Engineer: How does the starting nanobody sit on its target, a PaaI family thioesterase from Eubacteriales?

Target: MKLVTEEDFRAYAKSNPFMEYNHISIVSVSPDHCVVKVELAPESKNRNGYAHGGLLYAMADCVAGIVSRTDGADYVTQSAHMNFLHNVQSGTLYAAAETVRRGHKLAIFHVTVTDEKGDLLIDGVVDMFRITP

Starting binder: QVQLQESGGGLVQAGGSLRLSCAASERFSRIFFMGWFRQAPGREREFLAQIQLIEGKKYYAESVKDRTTISRDNAKNTVYLEMNNLNADDTGIYFCAALGFVRRSTSEDYYYWGQGTQVTVSS

Predicted starting complex, target first:
Amino acid sequence: MKLVTEEDFRAYAKSNPFMEYNHISIVSVSPDHCVVKVELAPESKNRNGYAHGGLLYAMADCVAGIVSRTDGADYVTQSAHMNFLHNVQSGTLYAAAETVRRGHKLAIFHVTVTDEKGDLLIDGVVDMFRITP
Amino acid sequence: QVQLQESGGGLVQAGGSLRLSCAASERFSRIFFMGWFRQAPGREREFLAQIQLIEGKKYYAESVKDRTTISRDNAKNTVYLEMNNLNADDTGIYFCAALGFVRRSTSEDYYYWGQGTQVTVSS
């Protein structure tokens, strides 16, 4: 199914089992831009009470996946690099992605994860591979 | 690149009010915070208020919280600062600032600054 409107992307996200399981929801989406959020729950945290690094990674991957598809094509994650800079024990986290470059098969996105104060938890890059002609 | 344009500064009588505007070149969905700072001569830049644009949370410095309101107009990509009961200590340059969602980890402050607008409070 081709994703074109904001409504299409919200329906896509709501139908995504991994996003639903981790409570990852779209805040905004537009061409080459997307913000998702997670309200931290006890299940979101590591044994020290901080947001789980895997969840932070998942937020960054999901938001890049959504942004990549705003050109009408479909993608899979090829590679990613994340710097984990800061962590928190509570509150709402936001992940955002913006396009660095779209080639024919490879699209590169800059991703961040921030807390409610705007402090960076993740600064990273995700490479998405186009799987549709 | 976010560009910010402040307006509404000038001369104000003590006990009066100010209303400043800051128009952003980007849609609010791409901006995490917009806010206001001021700088009096010989003093450090002082935080006044900010608004988280995606969900509307507002934050105020304690020193001005009881007389200050930050608000927004999404259609105009504009944030407003209203401050009442002005006194001479409120004289200074008022700066609009914005923090984008996607930015590099080397920044610890607001990412973009306006040029500032002068507010002078006369007795």
């Amino acid at each position: 199914m081709k994703l074109v409107t904001e409504e299409d992307f919200r329906a896509y996200a709501k139908s995504n089992p991994f996003m639903e399981y981790n409570h990852i929801s779209i805040v905004s989406v537009s061409p080459d831009h997307c913000v998702v959020k997670v309200e931290l729950a006890p299940e979101s945290k590591n044994r020290n009470g901080y947001a789980h690094g895997g969840l932070l990674y998942a937020m960054a991957d999901c938001v890049a996946g959504i942004v990549s598809r705003t050109d009408g094509a479909d993608y899979v994650t090829q590679s990613a690099h994340m710097n984990f800079l800061h962590n928190v024990q509570s509150g709402t986290l936001y992940a955002a992605a913006e396009t660095v470059r779209r080639g024919h098969k490879l699209a590169i996105f800059h991703v961040t994860v921030t807390d409610e104060k705007g402090d960076l938890l993740i600064d990273g890059v995700v490479d998405m591979f186009r799987i549709t002609p | 690149q976010v560009q910010l344009q402040e307006s509404g500064g000038g001369l104000v009588q003590a006990g009066g009010s100010l209303r400043l505007s800051c128009a952003a070149s980007e849609r609010f969905s791409r901006i995490f915070f917009m806010g206001w700072f001021r700088q009096a001569p010989g003093r450090e830049r002082e935080f006044l208020a900010q608004i988280q644009l995606i969900e509307g949370k507002k934050y105020y410095a304690e020193s001005v919280k009881d007389r200050t309101t930050i608000s927004r107009d999404n259609a105009k990509n504009t944030v407003y600062l209203e401050m009442n009961n002005l006194n001479a200590d409120d004289t200074g340059i008022y700066f609009c600032a914005a923090l984008g969602f996607v930015r590099r980890s080397t920044s610890e402050d607001y990412y973009y600054w306006g040029q500032g607008t002068q507010v002078t409070v006369s007795s």

Analyst: It lies across the target's strands and neighboring loops. Numbering each chain sequentially, binder CDR1 meets target H33, Y94 and E116 to G118, CDR2 meets V27, K37 and Y94, and CDR3 stretches from V35 to D123. All structures and binding effects here are computed, not measured.

Engineer: In the model, do S to T at position 29, F to V at 32 and R to N at 104 tighten or loosen the complex?

Analyst: They loosen the modelled complex greatly. Originally, CDR1's S29 hydrogen-bonds through its backbone to target H33, F32 lies against target Y94, E116 and G118, and CDR3's R104 engages target H110 and D123. The variant has no reliable placement, and no single replacement can be blamed.

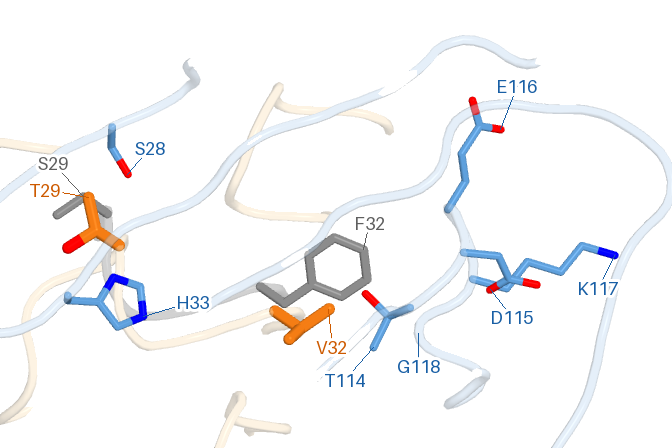
Replacements at 29 and 32 near target H33 and G118, with old side chains gray, new ones orange and target residues blue. Each close-up shows one of several predicted models, with close polar atoms joined by dashes; the text counts only contacts that most of the models share.

Engineer: Does G to R at position 100 retain, exceed or fall short of the reference's predicted binding?

Analyst: It far exceeds it and becomes the reference. This CDR3 glycine has no steady contact, whereas arginine forms a salt bridge with target E98, the likely source of the gain. Binder L99 also reaches target G118, while S29 loses its hydrogen bond.

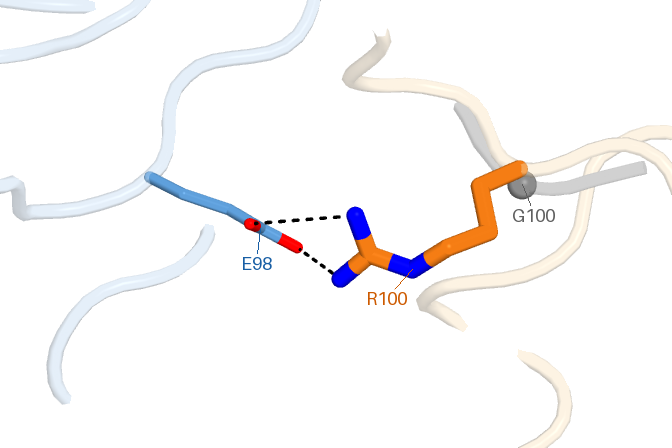
G to R at 100, beside target E98.

Engineer: With F to L at position 32, R to K at 104 and S to Y at 105, should we expect improvement?

Analyst: No, expect a large decline. Binder L32 touches only target T114. K104 still rests on target H110 but loses the hydrogen bond there and the D123 salt bridge. CDR3's Y105 adds target L120 but gives up serine's side-chain hydrogen bond to D123.

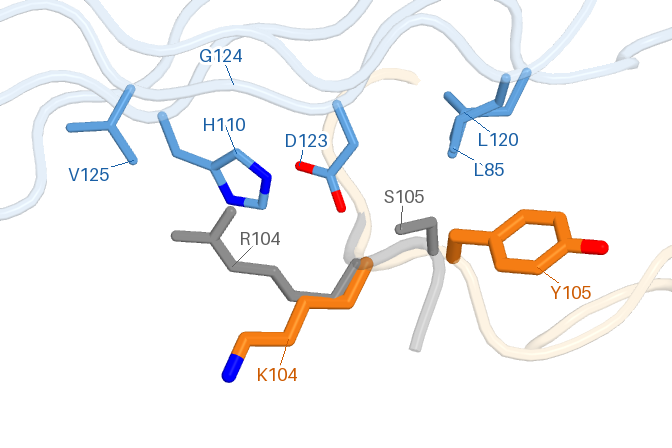
Replacements at 104 and 105, near target H110, L120 and D123.

Engineer: Are R to I at position 100 and R to F at 103 deleterious?

Analyst: Yes, severely so in the prediction. Binder I100 cannot pair with target E98. CDR3's F103 touches target T114 and L120, but loses arginine's hydrogen bonds, including those to T114 and the G118 backbone. Hydrophobic bulk seems a poor substitute for these polar contacts.

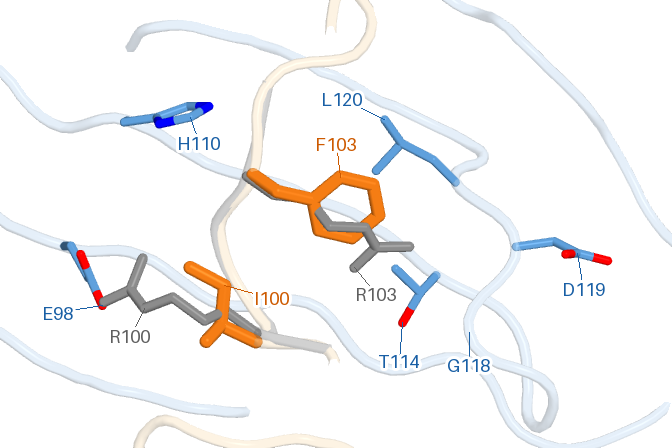
Replacements at 100 and 103, near target E98, T114 and L120.

Engineer: True or false: F to L at both positions 28 and 101 strengthens predicted binding.

Analyst: True, and this becomes the reference. CDR1's position 28 has no steady contact either way. CDR3's L101 keeps target A96 and its backbone hydrogen bond to T112, but releases V35 and Y94. Binder R30 and F32 also lose contacts, so the contacts don't explain the gain.

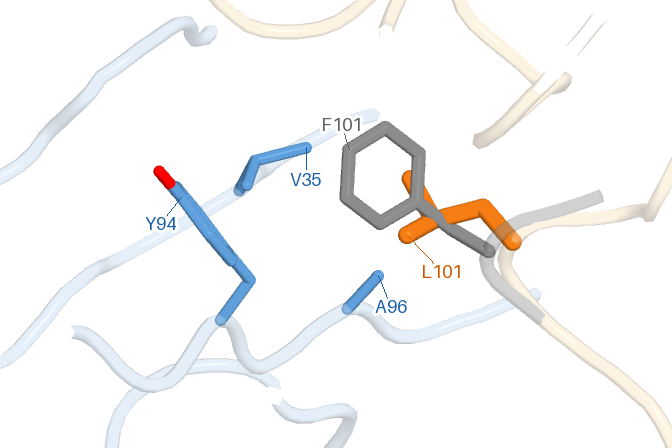
F to L at 101, near target V35, Y94 and A96.

Engineer: Do F to I at position 32 and E to Q at 55 tighten or loosen the modelled complex?

Analyst: They loosen it greatly, leaving its arrangement uncertain. Isoleucine removes the ring lying against target Y94, T114 and G118. Glutamine removes the CDR2 charge that pairs with target K37. Either could matter.

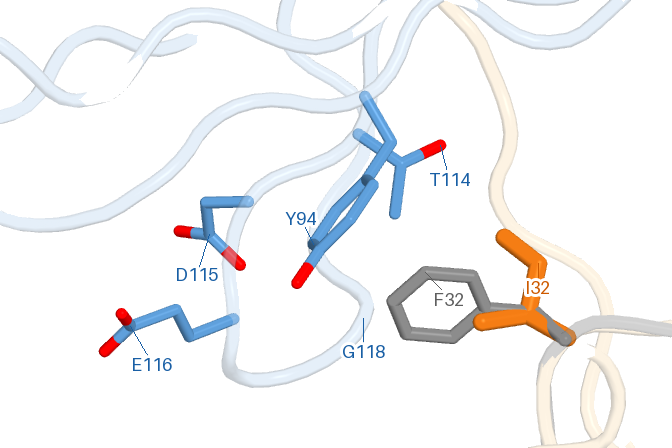
F to I at 32, overlaid on the earlier pose near target Y94, T114 and G118.

Engineer: How does F to L at position 33 compare with the reference?

Analyst: Its predicted binding falls far short. CDR1's phenylalanine covers target K117 and G118, while leucine only grazes K117, suggesting that this loop needs the ring's reach. Binder E26 also comes near the like-charged target E98, and binder R103 loses its bond to target T114.

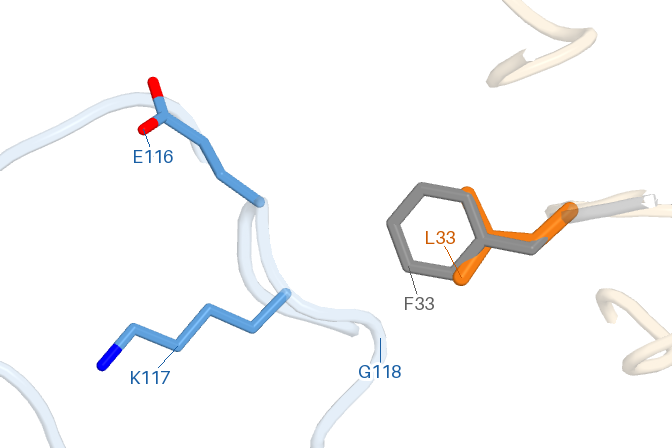
F to L at 33, beside target K117 and G118.

Engineer: Should we expect improvement from S to G at position 107?

Analyst: No, expect no meaningful change. Neither residue makes steady target contact from this CDR3 position, and the reference stays.

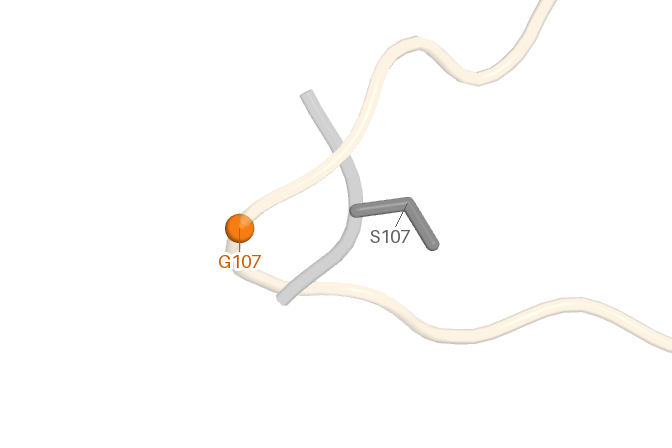
S to G at 107, with no target residue close enough to draw.

Engineer: Is F to N at position 32 deleterious?

Analyst: Yes, predicted binding drops sharply, with no dependable pose. This replacement stands alone, so it implicates binder F32 directly. A small polar amide probably cannot replace the ring's packing against target Y94, T114 and G118.

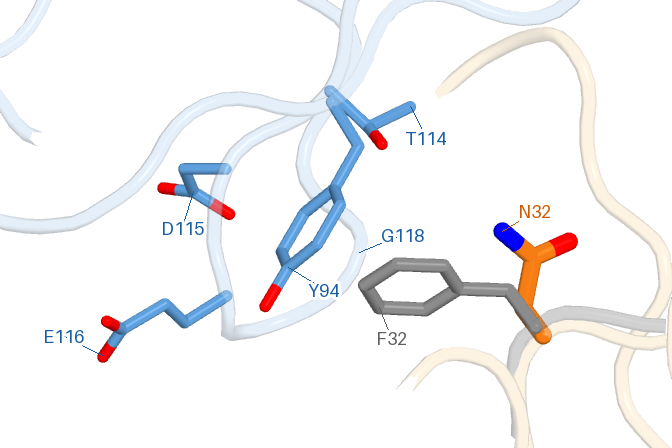
F to N at 32, near target Y94, T114 and G118.

Engineer: True or false: F to M at position 32, R to V at 103 and S to A at 105 strengthen binding.

Analyst: False, predicted binding weakens. Binder M32, long and flexible, preserves the ring's contacts. However, V103 keeps only target L120, and A105 loses target L85 and the side-chain hydrogen bond to D123. The lost polar contacts may account for the decline.

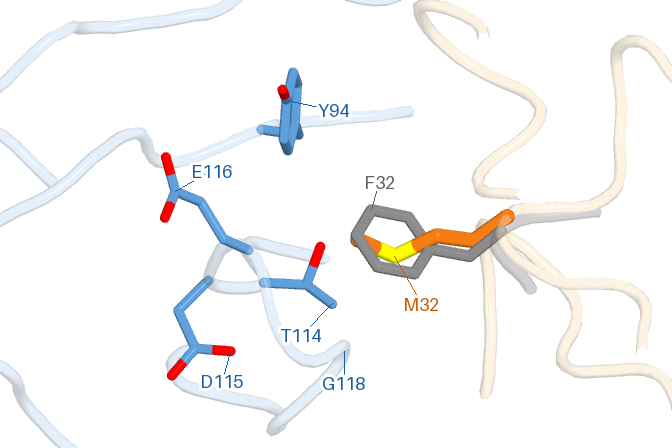
F to M at 32, near target Y94, T114 and G118.

Engineer: Do S to G at position 29 and L to S at 101 tighten or loosen the complex?

Analyst: They loosen it greatly in the model, which cannot settle on a placement. Binder S29 only brushes target H33, whereas L101 sits on target A96. Losing that hydrophobic side chain is a plausible cause, though not isolated.

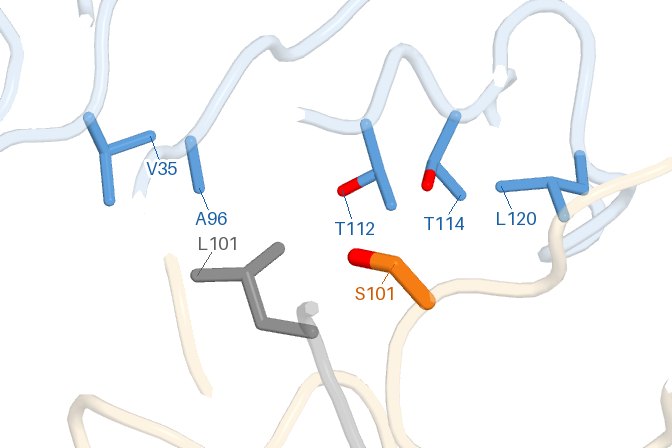
L to S at 101, overlaid on the earlier pose near target A96 and T112.

Engineer: How do F to S at position 33, L to T at 99 and R to S at 103 compare with the reference?

Analyst: They fall far short in predicted binding, with no trustworthy pose. All three original binder residues contact target G118, so shrinking them together probably strips support from that loop.

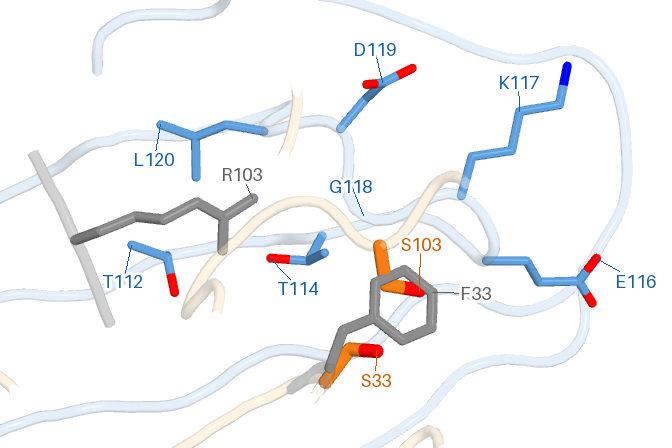
Replacements at 33 and 103, overlaid on the earlier pose near target K117, G118 and L120.

Engineer: Should we expect improvement from G to D at position 56?

Analyst: No, expect essentially the same binding. This CDR2 position has no steady target partner before or after, so the replacement is not kept.

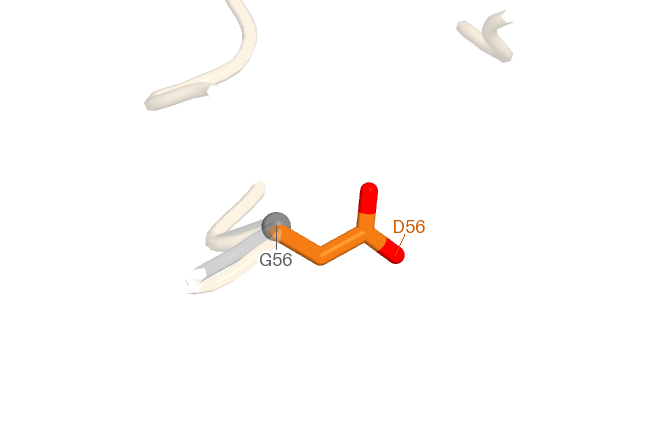
G to D at 56, with no target residue close enough to draw.

Engineer: Are R to Y at position 100 and R to V at 103 deleterious?

Analyst: Yes, strongly so in the prediction. Binder Y100 loses the salt bridge to target E98, and V103 touches target L120 without arginine's hydrogen bonds. Binder R104 also loses its salt bridge to target D123.

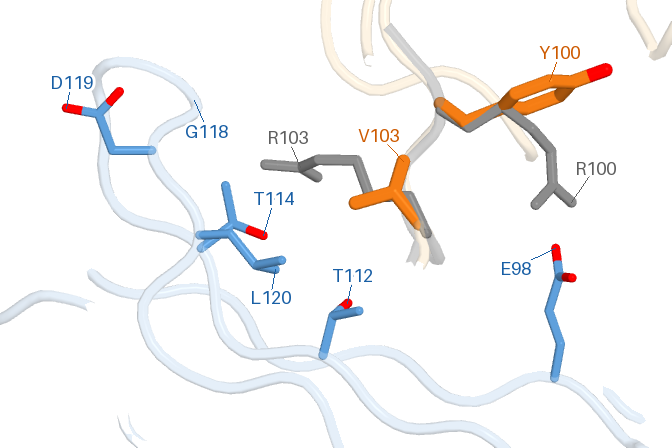
Replacements at 100 and 103, near target E98, G118 and L120.

Engineer: True or false: K to T at position 58, S to G at 107 and Y to P at 110 strengthen binding.

Analyst: True, predicted binding improves, giving a new reference. CDR2's T58 and CDR3's G107 and P110 make no steady target contact, and the old tyrosine only skims target L120. Binder R103 and S105 even lose hydrogen bonds, so contacts leave this unexplained. The replacement at 107 is neutral alone, which points toward the others or the combination.

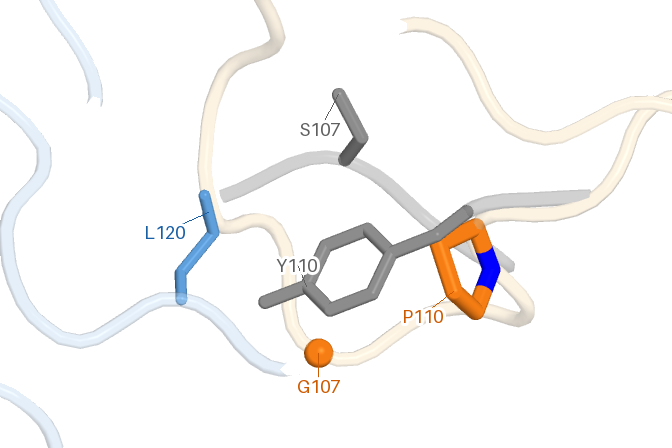
Replacements at 107 and 110, with target L120.

Engineer: Do F to L at position 33, R to S at 100 and S to G at 105 tighten or loosen the complex?

Analyst: They loosen the modelled complex. Binder L33 scarcely reaches target K117 and G118, and S100 loses target E98, while G105 keeps the backbone bond to target D123. New contacts, from binder K57 to target Y94 and binder V102 to target T112, may cushion the loss.

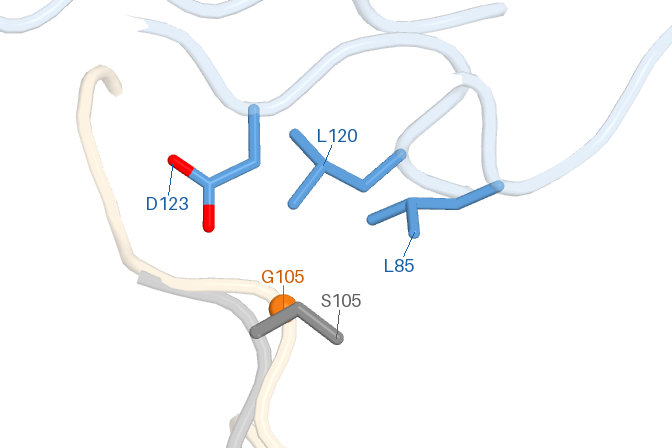
S to G at 105, near target L85, L120 and D123.

Engineer: How do L to S at position 99, R to H at 100 and R to V at 103 compare with the reference?

Analyst: Their predicted binding falls far short. Binder S99 and V103 have no steady contacts, and H100, usually uncharged, touches target E98 without a salt bridge. Binder R104 trades target H110 and D123 for the G118 backbone, suggesting that CDR3 shifts.

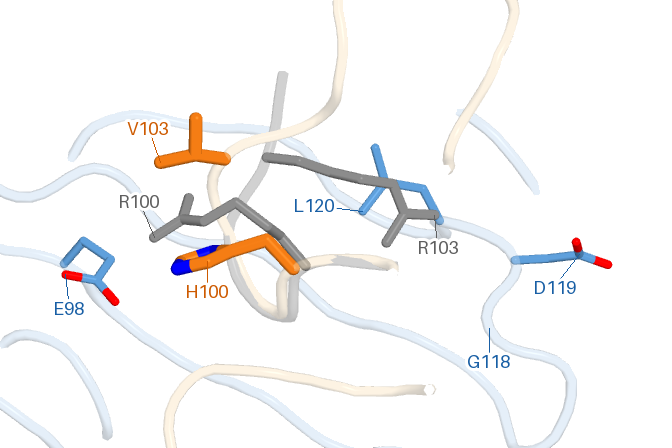
Replacements at 100 and 103, near target E98, G118 and L120.

Engineer: Which design is best overall?

Analyst: The one carrying F to L at 28 and 101, K to T at 58, G to R at 100, S to G at 107 and Y to P at 110. Its interface is confidently modelled, and its predicted binding far exceeds the start's.

Final binder: QVQLQESGGGLVQAGGSLRLSCAASERLSRIFFMGWFRQAPGREREFLAQIQLIEGKTYYAESVKDRTTISRDNAKNTVYLEMNNLNADDTGIYFCAALRLVRRSTGEDPYYWGQGTQVTVSS

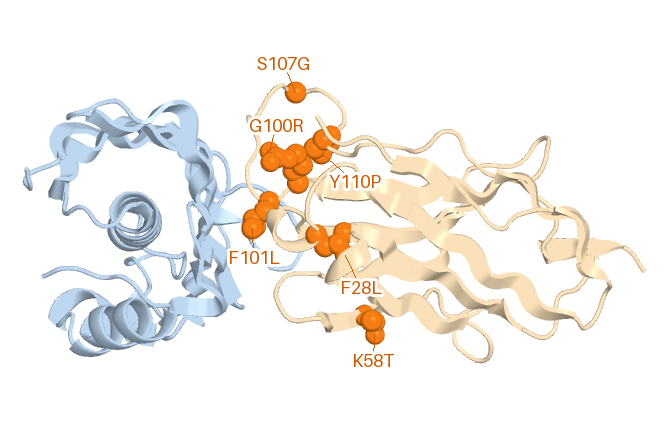
The final complex, with target pale blue, binder pale orange and changed side chains as orange spheres.

Engineer: What does this target want from a binder?

Analyst: The predictions favor arginine at binder position 100, facing target E98, and phenylalanines at 32 and 33, covering target Y94, T114, K117 and G118. These have support from single replacements.

Combined replacements suggest keeping binder E55 for target K37, L99 and R103 for G118, a hydrophobic residue at 101 for A96, and R104 for D123. Binder Q52, I54 and V102 also contact the target but are untested, while 56 and 107 tolerate the replacements tried. The predictions disfavor shrinking the CDR1 rings at 32 and 33 or trading the CDR3 arginines for uncharged side chains.